Student: A phenylalanine lies among arginines and tyrosines at this site on ribonuclease P protein component 4 from Halobacterium salinarum. I'd like to understand how a 90-residue helical minibinder fits against it.

The target is: MASIAAERIDRLHTLARAAARTGDDDRAREYVRLARRLAERNRLTLPPAFRRFTCDDCDAVLVPGRNARVRTRSGHVVVTCDCGTHARYPYTG

The starting binder is: QTVFEIFIKYMNKVLKVMPGAKKAARIGKKFVKDFKKKFGEGATSKKAKKKASNMLWIMIMIAMSENPGASEEKMEKLAELDDEFEKLIQ

Folding the sequences together gives this model.
């Protein structure tokens, strides 16, 4: 069963995505920071989906086509946040 | 249900949300062939699950990138599919 803290983290992630899609980037970042603090306090690992859709450097919710760019390269994808952070994700197996 | 079967189900759900996501579809279909060859349809290893999880997310990011004007509802649905898949294959 998911813990109460884990359910709150999922809810914060949903709220963060909603805020980002309506352009409320400050609120989106605040929800991301709250979720990270909650996970840290409860010694929970953030879900992969949360980590992948948020920027580790500026706490933004990544919205491809608005505040993030996605480029495919041979065997990997590069995600670039507007803050300048690049992340590489290999996908060949 | 195997991670292979769940992946195909979720890949198809992603492509239904974004039917114009041709690059995402090509990459996902290639992954299905490669996964079957490398791991087999019945794989249960943590490595196989991690590869499937990464691939679905990559497909979703590419699909969003291919259709930047898609509605907020469609974009949220894609993010939800990623989260659902992660929870199912844990």

Tutor: All the structures and binding effects we discuss are inferred by computation, not observed. That phenylalanine is target F53, and the binder's third and fourth helices gather around it. The second helix reaches target Y91, while the fourth also meets target R17 and R21. Each variant is compared with the baseline, meaning the best design so far.

Student: What does the binder replacement I27L do to the strength of the complex?

Tutor: Nothing notable is predicted. On the second helix, isoleucine and leucine both rest against target Y91. They have the same size and similarly greasy surfaces, which may explain the tie. The starting design remains the baseline.

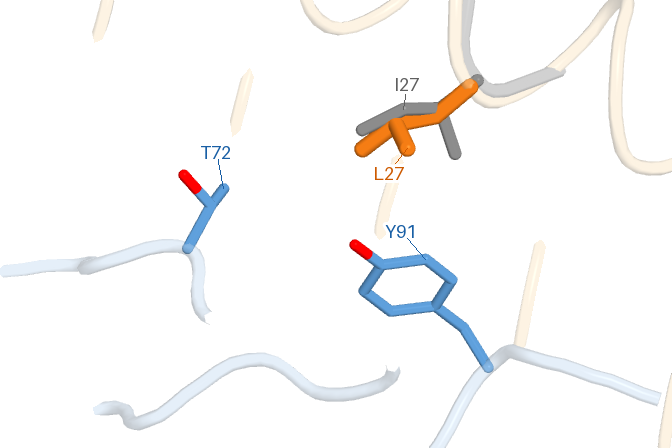
Binder replacement I27L is shown near target T72 and Y91, with the old side chain gray, the new one orange and target residues blue. Only one of the repeated predictions is pictured each time, with dashes for its possible hydrogen bonds; a bond that most other predictions lack is treated as absent in the text.

Student: I'm worried K23E might wreck binding. Should I be?

Tutor: No, it is predicted to leave binding alone. The lysine, on the second helix, leans on target T72, whereas glutamate only grazes it. Since even a charge reversal makes little difference, this contact seems to contribute little. The baseline keeps K23.

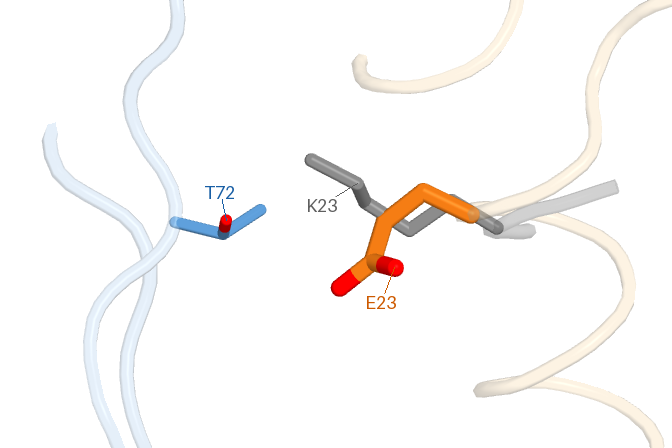
Binder replacement K23E is shown beside target T72.

Student: What happens to binding when the binder carries M75Q?

Tutor: It is expected to stay level. Methionine on the fourth helix lies against target R21 and shares a backbone hydrogen bond with it, while glutamine only brushes target R21 and V63. A new salt bridge between binder D83 and target R17 may help offset that loss. The baseline is unchanged.

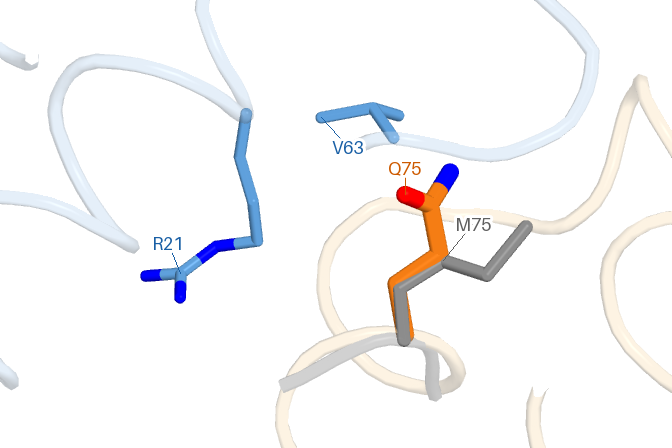
Binder replacement M75Q is shown with target R21 and V63.

Student: Will the target be bound less tightly after K38H?

Tutor: No, about equally tightly in the prediction. This second-helix lysine touches G93, the last residue of the target chain, and histidine finds no lasting partner. That contact appears dispensable, though the replacement is not carried forward.

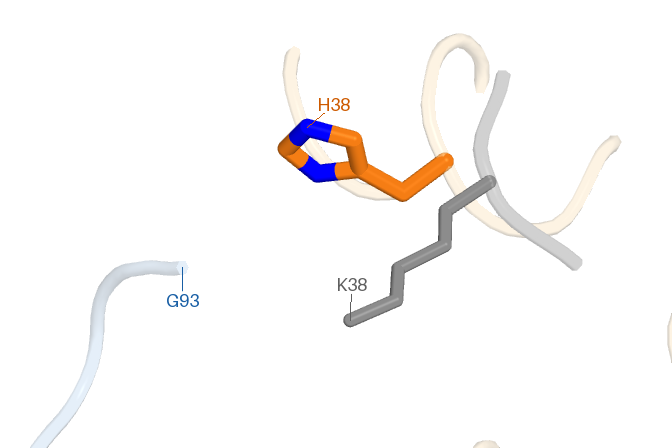
Binder replacement K38H is shown with target G93.

Student: Does I27L+A79V make this binder stickier to the target?

Tutor: Yes, it is predicted to be stickier. Binder L27 stays against target Y91. On the fourth helix, alanine reaches only target R17, but valine reaches target F53 as well. Because I27L alone makes no difference, A79V is the likely source of the gain, perhaps by filling space beside the aromatic ring with its two extra methyl groups. Both replacements enter the baseline.

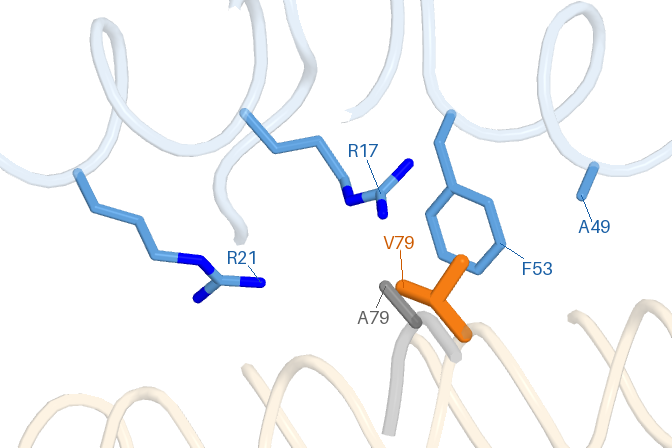
Binder replacement A79V is shown among target R17, R21, A49 and F53.

Student: I'm deciding whether to order the L27I+S53W variant. Does it bind better or worse than the baseline?

Tutor: Neither, as modelled. Binder I27 touches target T72 in addition to Y91. On the third helix, serine hydrogen-bonds to target R52; tryptophan makes a backbone hydrogen bond there and lies against target P48 and R52. However, binder E86 loses target P48 and binder M64 loses target F53, so the added bulk may just trade one contact for another. Neither replacement is kept.

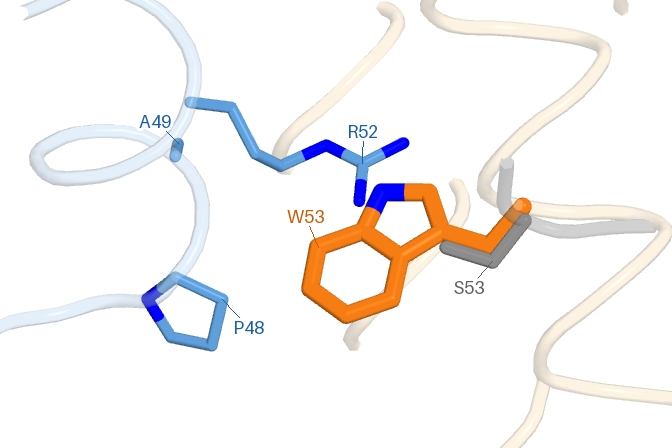
Binder replacement S53W is shown with target P48, A49 and R52.

Student: What does M55G+V79I do to the strength of the complex?

Tutor: It is predicted to weaken it. Binder M55, on the third helix, covers target Y91, which glycine hardly reaches, although second-helix residues gain contacts with that tyrosine. Glycine also tends to destabilize helices. Meanwhile binder I79 keeps target F53 but loses target R17. This variant alone cannot apportion the blame, and the baseline stands.

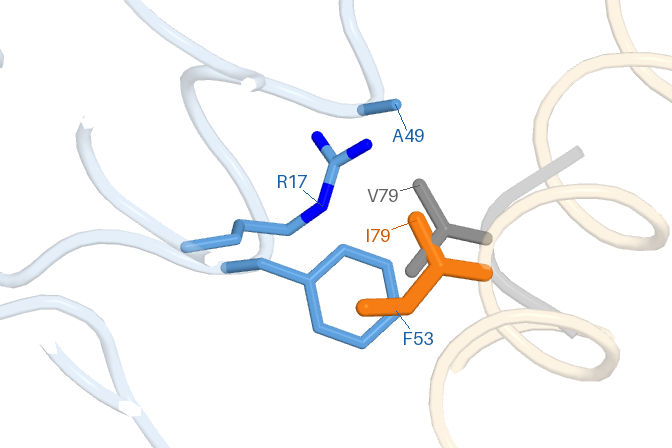
Binder replacement V79I is shown with target R17, A49 and F53.

Student: Should I worry that V79I by itself might spoil binding?

Tutor: No, computed binding is about the same. Here isoleucine touches target R17 and F53, just as valine does, so the position seems to accept either branched side chain. That points to M55G as the likely cause of the previous drop. The baseline retains valine.

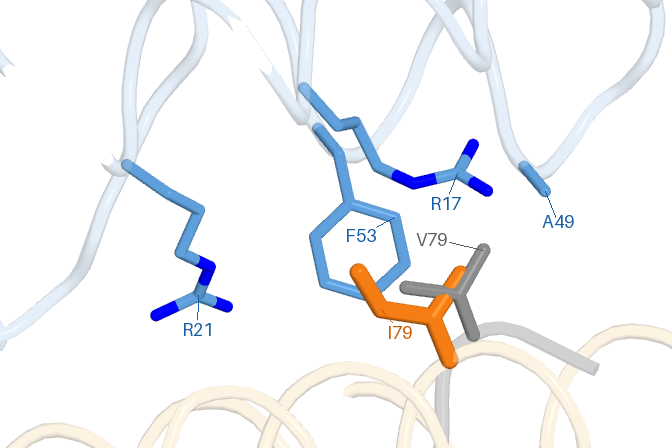
Binder replacement V79I is shown with target R17, R21, A49 and F53.

Student: What happens to binding when the binder carries E72P+M75K?

Tutor: Binding is predicted to improve. Proline rests against target R21, as the glutamate does, and it sits near the start of the fourth helix, where its rigid ring is often well tolerated. Binder M75 only skims target R21 in this baseline, whereas lysine settles against target V63. Binder S65 also gains a hydrogen bond to the backbone of target V70. Neither replacement can be credited separately, and both join the baseline.

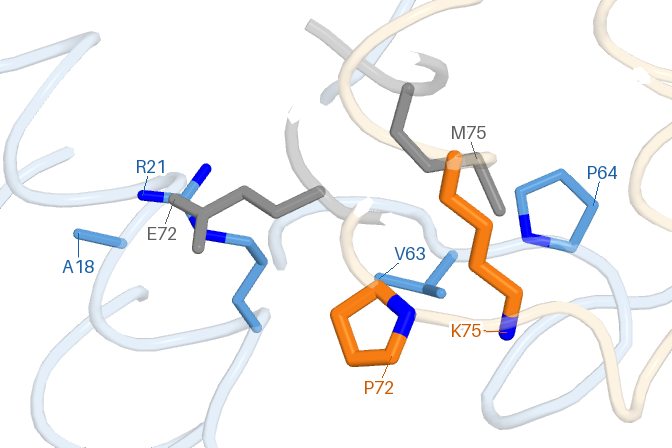
Binder replacements E72P+M75K are shown with target A18, R21, V63 and P64.

Student: Will the target be bound less tightly after L27M+W57E?

Tutor: Yes, far less tightly, according to the prediction. Binder M27 keeps the contact with target Y91. Binder W57, on the third helix, spans target R52, F53 and Y89 and hydrogen-bonds to the R52 backbone. Glutamate forms a salt bridge with that arginine and touches target A49, but gives up both aromatic partners. Binder I60 also loses target F53. Lost nonpolar burial is a plausible explanation, though the two replacements are not separated here. The baseline stays.

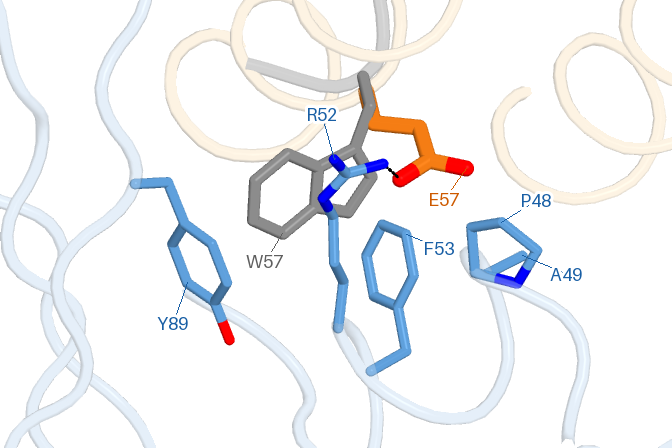
Binder replacement W57E is shown with target P48, A49, R52, F53 and Y89.

Student: Does I62L make the binder stickier?

Tutor: Yes, stickier in the model. Isoleucine on the third helix touches target T72, while leucine reaches both V70 and T72 on that target strand. Leucine branches farther from the backbone, which may suit this surface better, even though binder M61 loses its contact with target V70. This variant becomes the baseline.

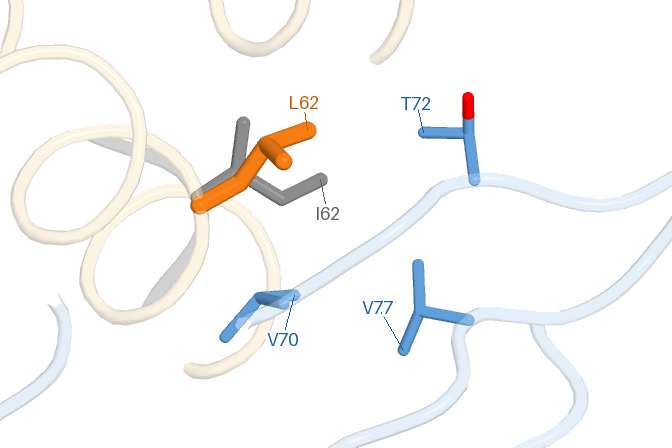
Binder replacement I62L is shown with target V70, T72 and V77.

Student: Suppose I order the S65F variant. Does it bind better or worse than the baseline?

Tutor: Worse; predicted binding drops. This third-helix serine sits against target V70 and hydrogen-bonds to its backbone. Phenylalanine spreads across target P64, G65, R69 and V70, but that bond disappears, as do those from binder N54 and W57 to the target backbone. The ring may be nudging the helix out of position. The baseline keeps serine.

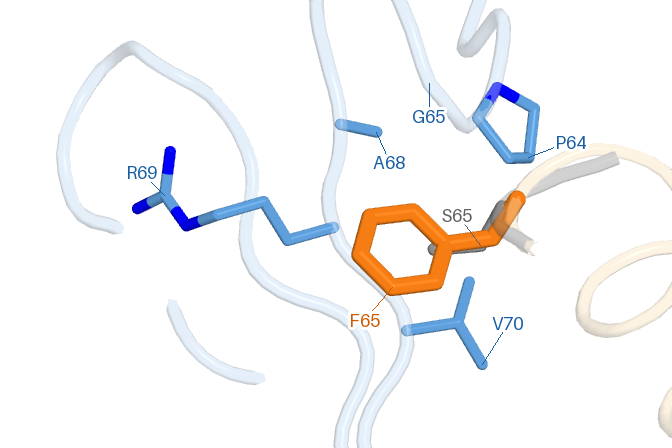
Binder replacement S65F is shown with target P64, G65, A68, R69 and V70.

Student: What does W57E+D83Y do to the strength of the complex?

Tutor: It weakens the modelled complex. Binder E57 again pairs with target R52 but lacks tryptophan's contacts with target F53 and Y89. On the fourth helix, aspartate scarcely reaches target A49, whereas tyrosine lies against target H13, P47 and A49 and hydrogen-bonds to the histidine. Those additions apparently cannot make up for the missing tryptophan, although tyrosine's own effect is unknown. Neither replacement is adopted.

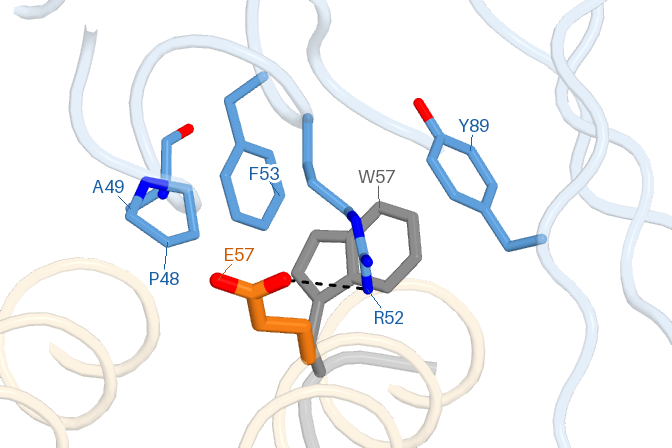
Binder replacement W57E is shown among target P48, A49, R52, F53 and Y89.

Student: I'm worried D83I might wreck binding. Should I be?

Tutor: No, it is expected to enhance it. Isoleucine makes firm contact with target A49, which aspartate only grazes. A hydrocarbon side chain probably suits alanine's methyl group better than a carboxylate, which is costly to remove from water. Elsewhere, binder M61 regains target V70, and binder K75 hydrogen-bonds to the backbone of target P64. D83I goes into the baseline.

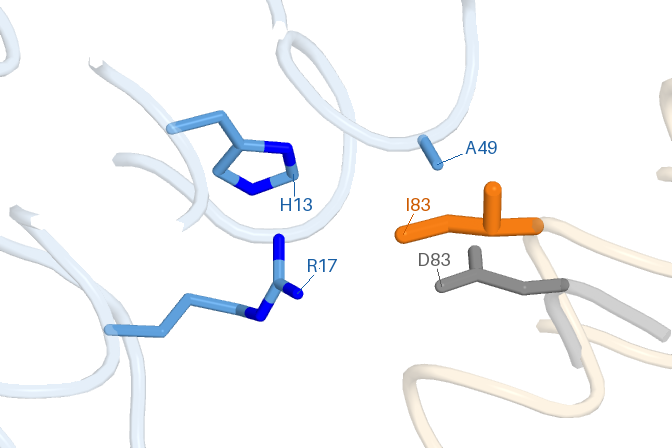
Binder replacement D83I is shown with target H13, R17 and A49.

Student: What happens to binding when the binder carries L27I+W57L?

Tutor: It is predicted to deteriorate sharply. Binder I27 still meets target Y91, and exchanging these isomers looks harmless in earlier variants, so suspicion falls on W57L. Leucine touches target P48, A49, R52 and F53, but loses target Y89 and the hydrogen bond to the R52 backbone. Being hydrophobic seems insufficient without tryptophan's broad ring and hydrogen-bond donor. The baseline holds.

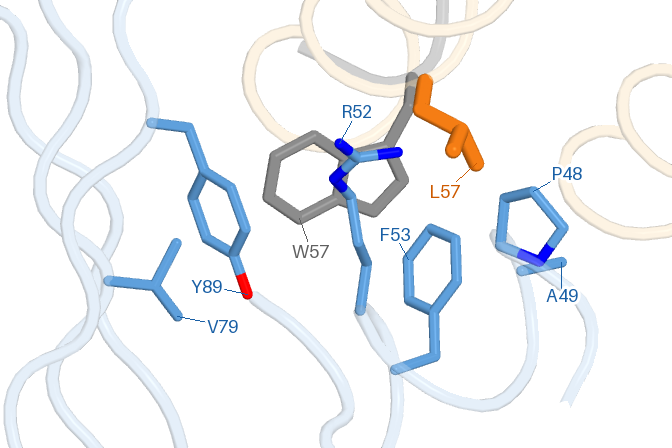
Binder replacement W57L is shown with target P48, A49, R52, F53, V79 and Y89.

Student: Which design comes out best overall?

Tutor: The one carrying I27L+I62L+E72P+M75K+A79V+D83I. Its predicted binding is far better than the starting design's, and its interface is modelled with confidence.

Its sequence is: QTVFEIFIKYMNKVLKVMPGAKKAARLGKKFVKDFKKKFGEGATSKKAKKKASNMLWIMIMLAMSENPGASPEKKEKLVELDIEFEKLIQ

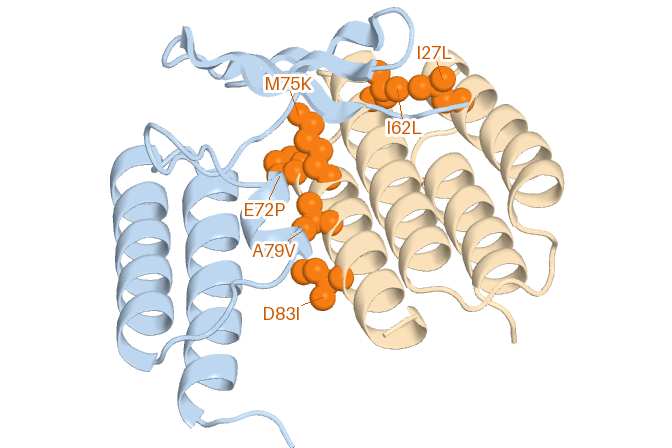
The whole final complex is shown with the target pale blue, the binder pale orange and the side chains that differ from the start as orange spheres.

Student: So what does this target want from a binder?

Tutor: The predictions favor an interface built around the binder's third helix. Binder W57 spans target R52, F53 and Y89, binder M55 covers target Y91, and the small, polar binder S65 bonds to the backbone of target V70. Binder I58, I60 and M61 add nonpolar contacts, though no variant replaces them.

Around that core, they favor modest hydrophobic side chains on the binder: leucine at 62 against target V70 and T72, valine or isoleucine at 79 beside target F53, and isoleucine at 83 against target A49. Binder P72 and K75 are favored as a pair, while binder positions 23, 27 and 38 look more forgiving.

They argue against exchanging binder W57 for glutamate or leucine, reducing M55 to glycine, or putting a bulky ring in place of S65. A new salt bridge or a wider footprint is not expected to help if it costs the aromatic contacts and backbone hydrogen bonds already there.